# Substitutions in a minibinder against a beta/gamma crystallin domain protein

The target was a beta/gamma crystallin 'Greek key' domain-containing protein from Clupeocephala.

Target sequence: MICLAEQLNVKHINLAHHPHNAQYTSNAGMKLSQNMDRMGKHTGSFRIRLYERPDFQGQTMECSDDCPSLFERFRQREVHSCNVLDGAWIFFEQPNFRGRQYLLERGEYRCFTDWNAMHPTVGSIRRIQDF

Starting minibinder: LPEFLLRMMDTLLRAARRRGIDVSPQGAFRFFERFLRFADREGLFDDVDDEDDIDIERVRRFAKRFLRRQQ

Predicted starting complex, target first:
Amino acid sequence: MICLAEQLNVKHINLAHHPHNAQYTSNAGMKLSQNMDRMGKHTGSFRIRLYERPDFQGQTMECSDDCPSLFERFRQREVHSCNVLDGAWIFFEQPNFRGRQYLLERGEYRCFTDWNAMHPTVGSIRRIQDF
Amino acid sequence: LPEFLLRMMDTLLRAARRRGIDVSPQGAFRFFERFLRFADREGLFDDVDDEDDIDIERVRRFAKRFLRRQQ
Repeated sequence: MICLAEQLNVKHINLAHHPHNAQYTSNAGMKLSQNMDRMGKHTGSFRIRLYERPDFQGQTMECSDDCPSLFERFRQREVHSCNVLDGAWIFFEQPNFRGRQYLLERGEYRCFTDWNAMHPTVGSIRRIQDF
Repeated sequence: LPEFLLRMMDTLLRAARRRGIDVSPQGAFRFFERFLRFADREGLFDDVDDEDDIDIERVRRFAKRFLRRQQ
């Protein structure tokens, strides 16, 4: 994990400083954005993949946008592992974006306890907005 | 790790929990980075000469605004 202080030193110092450190951050953001665009356009458009079983096993469920009901779309009520490929997502225990909420940033989650859930129940998912 | 950054992140994560959002542990730093980009754009750091001048109540207000837009 990149140290948060390294990522934010530019902003602390930069309140009174030259913007060249902002360009450093912008370069990293640009590389990531270009990779995401290429993946989304070239290899398909899904931004998150959900799995029936832990460790990315079992039936897969792929989404590029909000899903108000995992049961209606995939006939599944549980998510045991997932891979967040782009953006950040909120998992809701109930359909239609209701119930307890778990926020997942980009990364791999081998079991539902990796997102602090005590149960694998997921009724809906929504992508959070960037500003 | 600067102490004020840890307090800001704790403030964000507590605000999220009050709104019913549990932030995944492995995603907490990346989520905090999203918040800081939002907060910078929204003016949290405007007219701040010293990191000790950042008011936690002000951080909480920005966190609430940030989180409301996600729901």

All structures were computed models, and all binding outcomes were predicted from them rather than measured.

## D22E

Asp22, in the binder's strand, formed a salt bridge with the target's Arg100 and backbone hydrogen bonds with its Gln101 and Leu103. Predicted binding by the D22E variant resembled that of the starting design, which remained the baseline. Glutamate kept the backbone pairing and exchanged the salt bridge for a hydrogen bond to target Asn116, apparently an even trade.

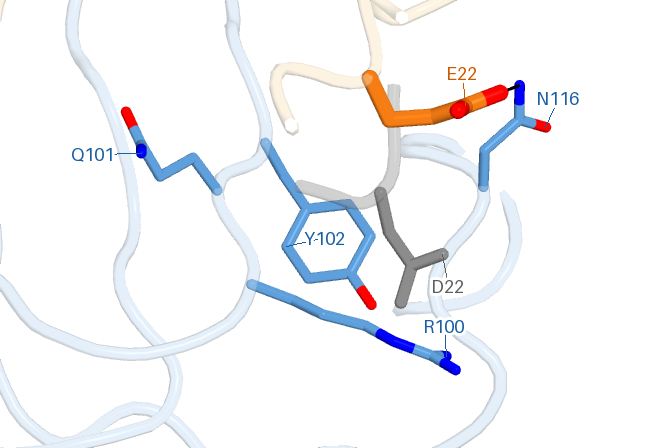
D22E near target Arg100 and Asn116, with the old side chain gray, the new one orange and target residues blue. These views use one predicted model apiece and draw its polar contacts as dashes; the text follows the consensus of the predictions, so the two can differ.

## F29V

Phe29, in the binder's second helix, rested against the target's Met1 and Leu4. The F29V mutant was expected to bind more avidly and became the baseline. Valine made no lasting target contact and the binder shifted, so the contacts did not explain the gain.

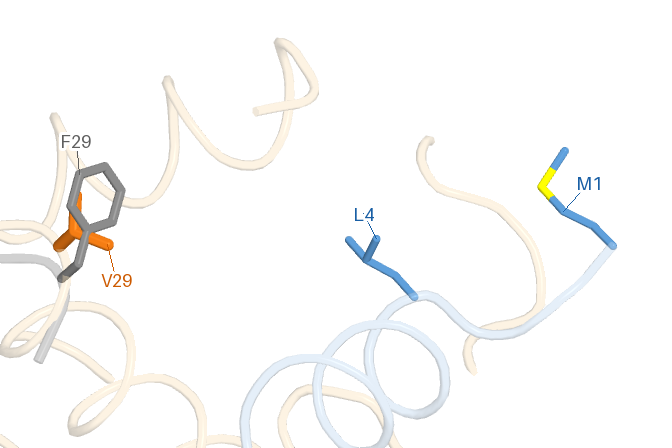
F29V with target Met1 and Leu4.

## I21E/R37T/D40T/R41Y

Strand residue Ile21 lay against target Gln101 and Leu103. In the second helix, Arg41 hydrogen-bonded to the backbone of target Phe131, while Arg37 and Asp40 made little contact. This mutant was predicted to bind far more weakly and could not be placed reliably. A charge against hydrophobic Leu103 was one possible cause.

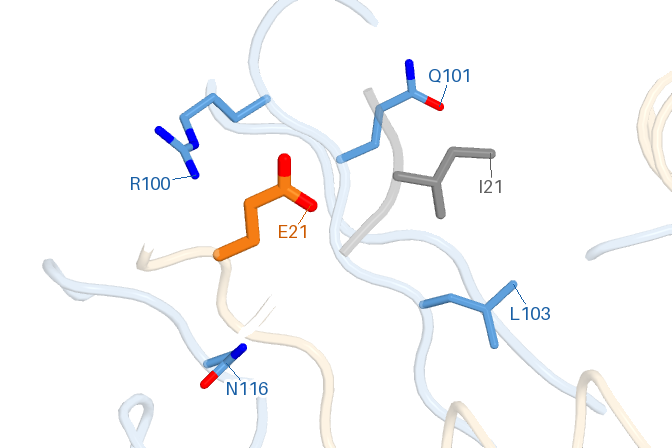
I21E overlaid on the baseline pose, near target Gln101 and Leu103.

## F4Y/D22E/F32L/F38W

The binder's Phe4, in the first helix, touched target Leu4, and Asp22 paired with Arg100. In the second helix, Phe38 contacted target Phe131 and Phe32 had no steady partner. Predicted binding surpassed that of the baseline, and all four substitutions were carried forward. Tyr4 met target Leu8, Glu22 reached Asn116, and Trp38 lay against Phe131, while Leu32 remained unengaged. The larger tryptophan ring may have helped, but its contribution was not isolated.

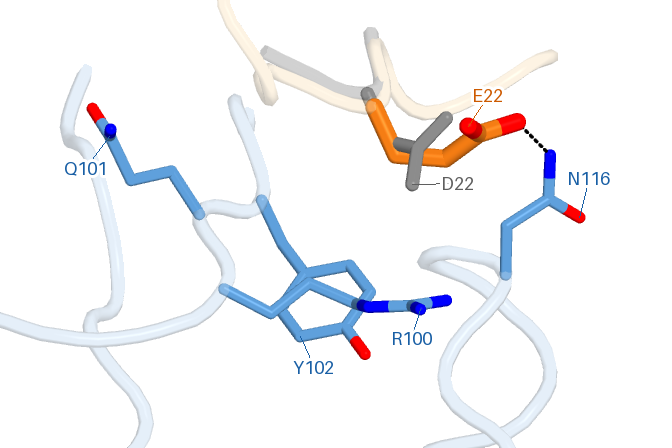
D22E with target Arg100, Tyr102 and Asn116.

## E22G/S24A/E33L/R34E

Glu22 and the nearby loop residue Ser24 hydrogen-bonded to target Leu103. In the second helix, Glu33 grazed the target, and Arg34 formed salt bridges with its Glu105 and Asp130. The mutant was expected to bind far less avidly, and no dependable complex emerged. Charge reversal beside these acids and loss of the serine hydroxyl were both plausible causes.

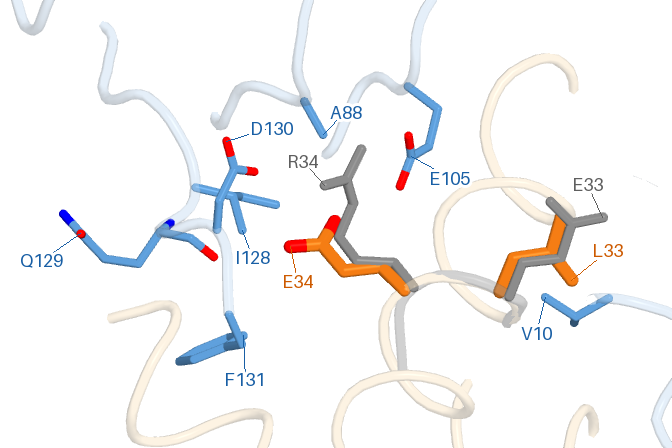
R34E and E33L overlaid on the baseline pose, near target Glu105 and Asp130.

## Q26E

Gln26, early in the second helix, hydrogen-bonded to the backbone of target Glu108 and lay against Tyr109. The Q26E binder was predicted to bind far more weakly. Glutamate only brushed target Asp114, and the binder's Ser24 lost its hydrogen bonds to Leu103. Unlike an amide, a carboxylate cannot donate a hydrogen bond, and the nearby target acids probably repelled it.

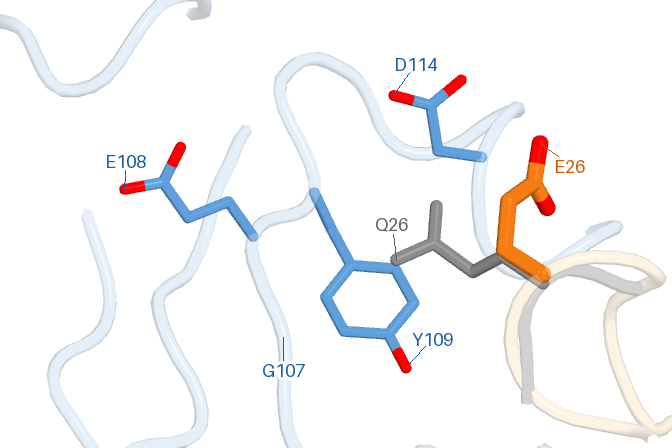
Q26E with target Glu108, Tyr109 and Asp114.

## Y4F/R30I/R37F/R69V

Tyr4 touched target Leu8. In the second helix, Arg30 contacted target Glu105 and Arg106, and Arg37 hydrogen-bonded to Asn14; Arg69, in the third, lay against Phe131. Predicted binding trailed the baseline by a wide margin, with no reliable placement. Removing three arginines may have weakened attraction to the target's acidic residues.

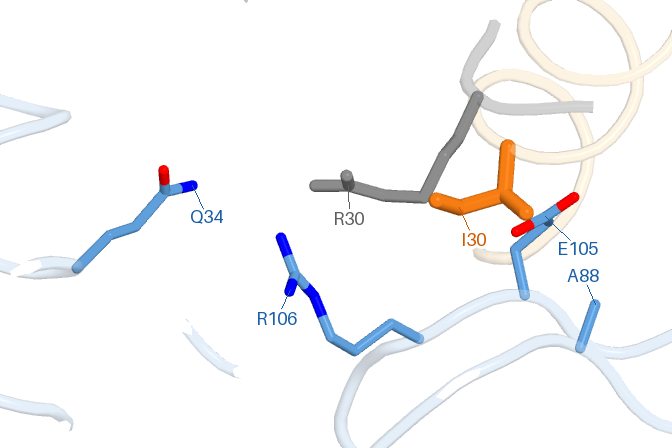
R30I overlaid on the baseline pose, near target Glu105 and Arg106.

## S24T/R30L/R34A/D40N

Ser24 hydrogen-bonded to target Leu103 and Tyr109, Arg30 and Arg34 both met Glu105, and Asp40 had no steady partner. The mutant was expected to bind far less avidly, and its position was uncertain. Removing both arginines beside Glu105 could have been responsible, as could crowding by threonine's methyl group.

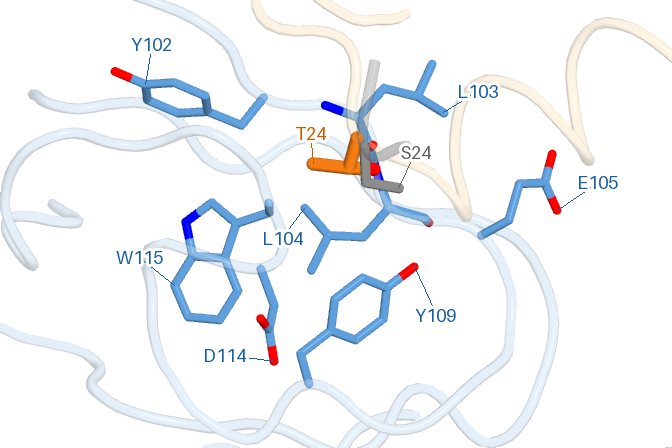
S24T overlaid on the baseline pose, near target Leu103, Tyr109 and Trp115.

## V23L/R41I/E51W/R69L

Strand residue Val23 contacted target Leu103, Arg41 and Arg69 met Phe131, and loop residue Glu51 touched Leu4. This combination was predicted to bind far more weakly. Leu23 and Leu69 kept their partners and Trp51 reached target His12, but Ile41 lost contact. Its inability to hydrogen-bond to the Phe131 backbone may have contributed.

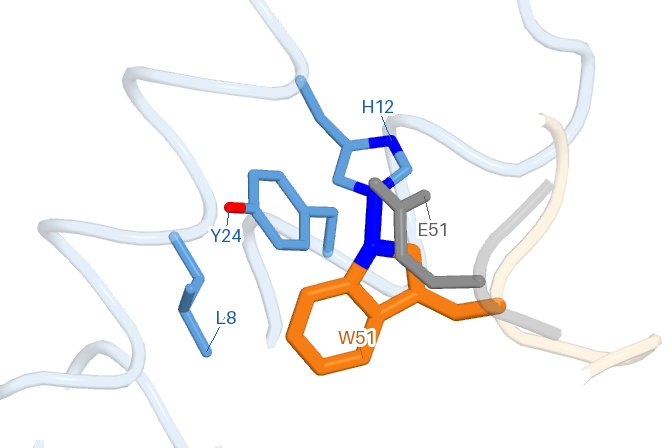
E51W near target Leu8 and His12, with the baseline overlaid on the new pose.

## E22D/F31Q/L36F/D40S

Glu22 hydrogen-bonded to target Asn116. In the second helix, Phe31 covered target Leu103 and Glu105, Leu36 touched Leu8, and Asp40 was unengaged. Predicted binding fell far below the baseline, and no trustworthy complex was obtained. Since aspartate and glutamate had earlier been interchangeable at position 22, loss of the Phe31 ring was a likelier, though unproven, cause.

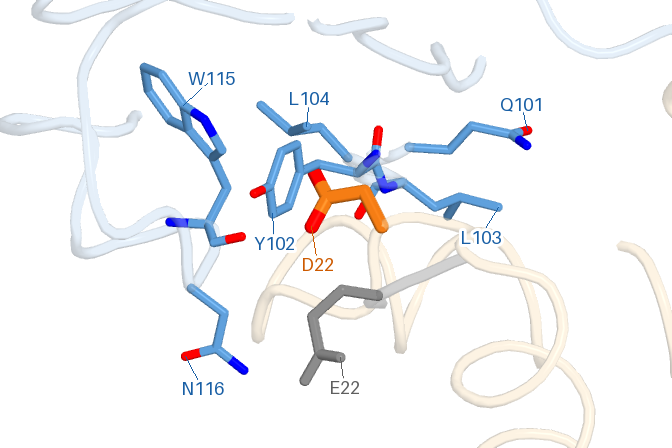
E22D overlaid on the baseline pose, near target Tyr102 and Asn116.

## S24D

Ser24 hydrogen-bonded to the target's Leu103 backbone and Tyr109, and lay against Trp115. The S24D mutant was expected to bind far less avidly and lacked a reliable placement. This site probably needed a small hydrogen-bond donor and could not accommodate a partly buried charge.

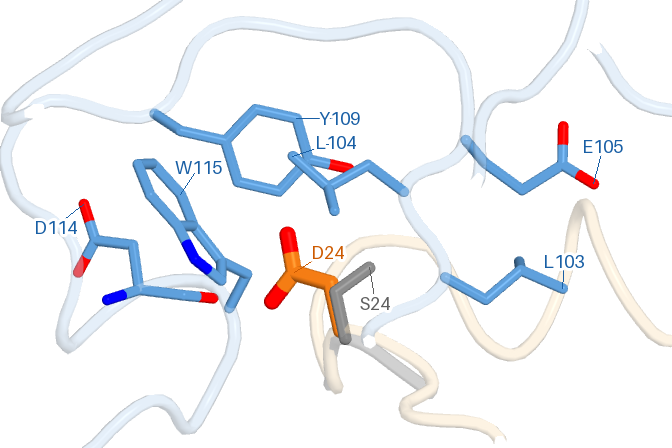
S24D overlaid on the baseline pose, near target Leu103, Tyr109 and Trp115.

## D40T

Asp40, in the second helix, had no lasting target contact. The D40T binder was predicted to bind about as strongly as the baseline, which was retained. Threonine was equally unengaged, suggesting that this substitution had mattered little in the earlier combination containing it.

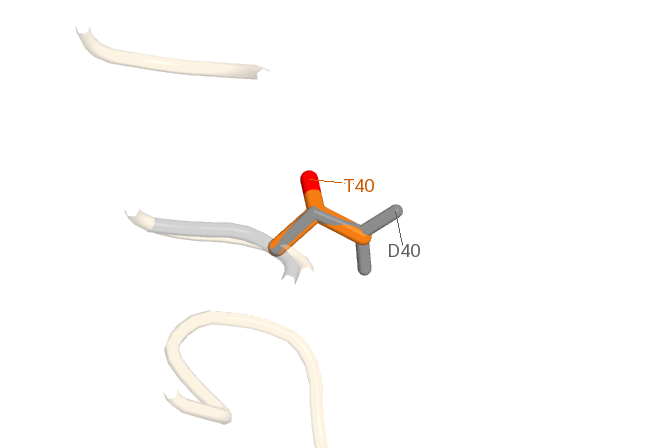
D40T, with the baseline overlaid on the new pose and no target residue close enough to draw.

## R30F

Arg30 lay against target Glu105 and close to the like charge of Arg106. Predicted binding by the R30F variant trailed the baseline greatly. Phenylalanine touched target Met36 and Glu105 as the binder shifted. A positive charge near Glu105 apparently mattered more than relief of any repulsion from Arg106.

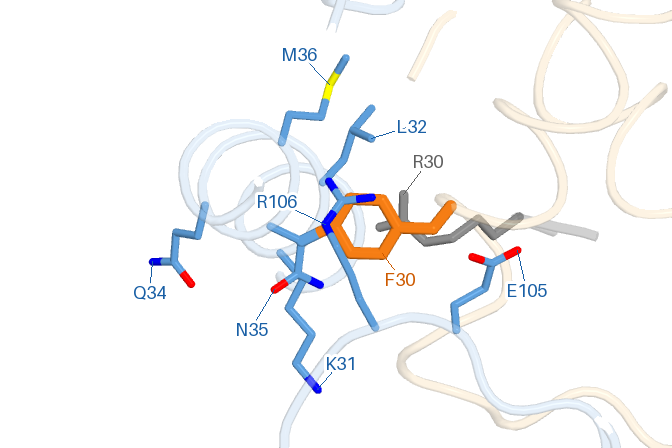
R30F with target Met36, Glu105 and Arg106.

## E22H

Glu22 paired its backbone with target Gln101 and Leu103 and hydrogen-bonded to Asn116. The E22H mutant was expected to bind less avidly. Histidine preserved the pairing and touched target Arg100 and Tyr102. It reproduced neither glutamate's hydrogen bond nor aspartate's salt bridge, which may explain the decline.

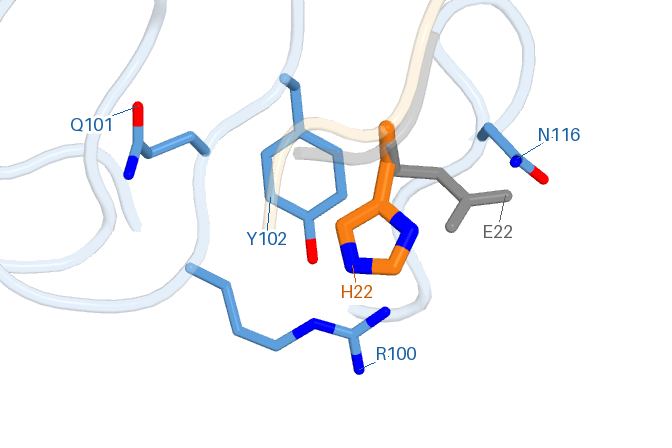
E22H with target Arg100, Tyr102 and Asn116.

## V23I/E33D/E51K/F66A

Val23 contacted target Leu103, Glu33 grazed Ile13 and Asn14, Glu51 touched Leu4, and Phe66, in the third helix, lay against Phe131. The mutant was predicted to bind far more weakly. Ile23 and Ala66 kept their partners, whereas Asp33 and Lys51 had none. The binder's Arg34 lost its salt bridge to Asp130, and Arg69 left Phe131. Removing the Phe66 ring may have loosened this region.

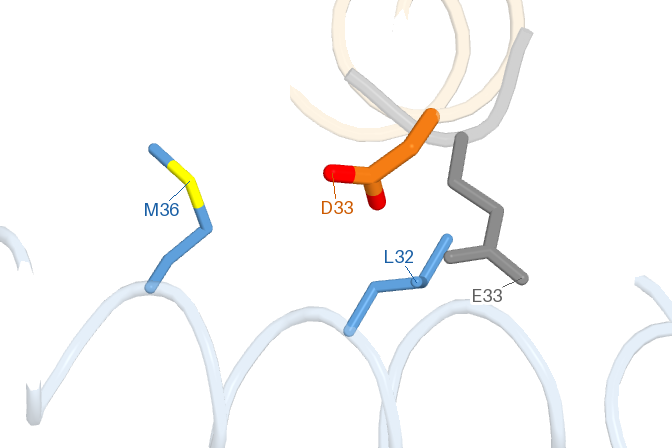
E33D near target Leu32 and Met36, with the baseline overlaid on the new pose.

## L1M/G20A/I21F/E22Q

The binder's terminal Leu1 was unengaged, while Gly20, just before the strand, joined Ile21 and Glu22 along target Gln101 and Leu103. Predicted binding fell well short of the baseline. Phe21 additionally reached target Ile90, but Ala20 lost the backbone bond to Gln101, Gln22 lost the bond to Asn116, and Ser24 lost part of its bonding to Leu103. Added bulk may have distorted the strand pairing.

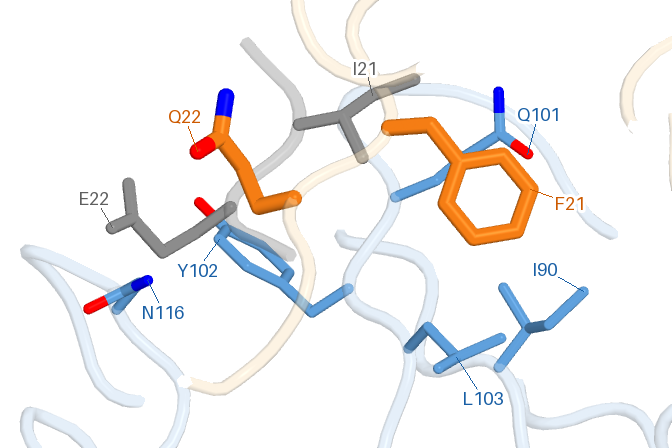
E22Q and I21F with target Ile90, Gln101, Leu103 and Asn116.

## Q70I

Gln70, ending the third helix, hydrogen-bonded to the backbone of target Gln129 and touched Phe131. The Q70I mutant was expected to bind more avidly and became the baseline. Isoleucine lay against target Ile128 and Phe131, and its backbone hydrogen-bonded to Arg126. A branched hydrocarbon probably suited this nonpolar patch better than an amide.

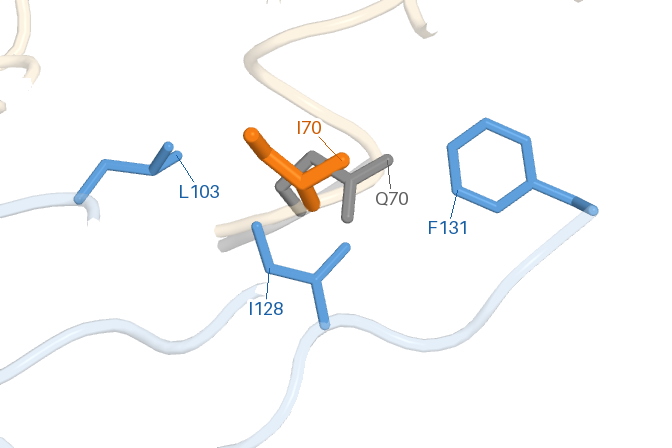
Q70I near target Ile128 and Phe131, with the previous baseline overlaid on the new pose.

## Q26R

Gln26 engaged the target's Glu108 backbone and Tyr109. The Q26R binder was predicted to bind more weakly. Arginine kept these contacts and added a salt bridge to target Asp114, but the binder shifted and Ser24 lost its hydrogen bonds to Leu103 and Tyr109. As with Q26E, disturbing Ser24 appeared costly.

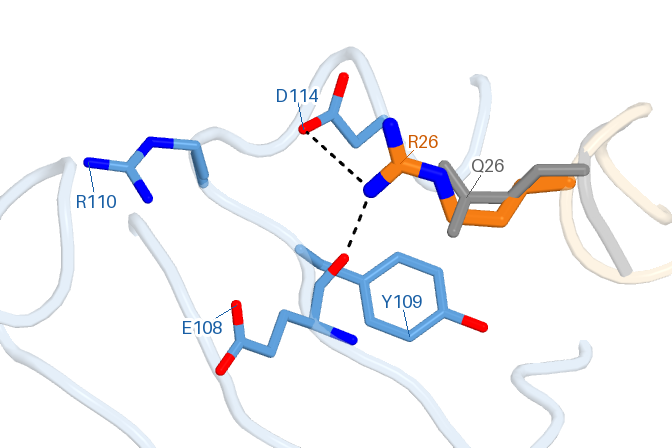
Q26R near target Glu108, Tyr109 and Asp114, with the baseline overlaid on the new pose.

## G20F/L36Q/R41W/F45V

Gly20 and Arg41 hydrogen-bonded to the backbones of target Gln101 and Phe131, respectively. Leu36 was unengaged, and loop residue Phe45 skimmed target His17 and His18. Predicted binding lagged far behind the baseline, without a reliable placement. Bulk at the strand entrance or loss of Arg41 could have been responsible.

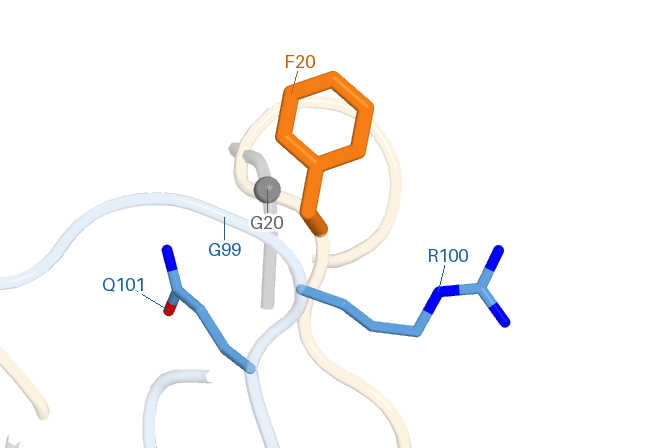
G20F with target Gly99, Arg100 and Gln101.

## The final design

The best design carried F4Y/D22E/F29V/F32L/F38W/Q70I. It was predicted to bind far better than the starting minibinder, through a confidently modelled interface.

Final sequence: LPEYLLRMMDTLLRAARRRGIEVSPQGAVRFLERFLRWADREGLFDDVDDEDDIDIERVRRFAKRFLRRIQ

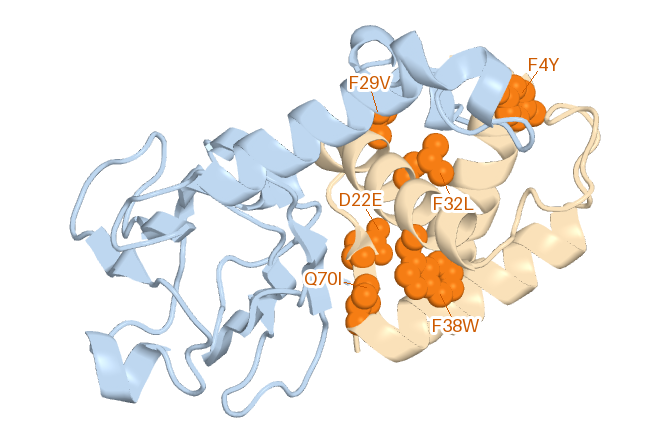
The final complex, with the target pale blue, the binder pale orange and substituted side chains as orange spheres.

The predictions favored a binder whose backbone, from Gly20 to Ser24, paired with target Gln101 and Leu103, with Ile21, Val23 and Phe31 providing hydrophobic cover for Leu103. Position 22 accepted either acid, position 24 favored a small hydroxyl, and position 26 a neutral amide. Arg30 and Arg34 supplied positive charge beside target Glu105, with Arg34 also reaching Asp130. Target Phe131 was met by Trp38, Phe66, Arg69 and Ile70, with Arg41 bonding to its backbone; of these, the preference for a hydrophobic residue at position 70 was shown in isolation. Away from this interface, valine improved on phenylalanine at position 29, and position 40 tolerated threonine.

The predictions argued most clearly against aspartate at 24, either charge at 26, phenylalanine at 30 and histidine at 22. Enlarging Gly20 or replacing Phe31, Arg34, Arg41 or Phe66 also looked unfavorable, although that evidence came only from combined substitutions.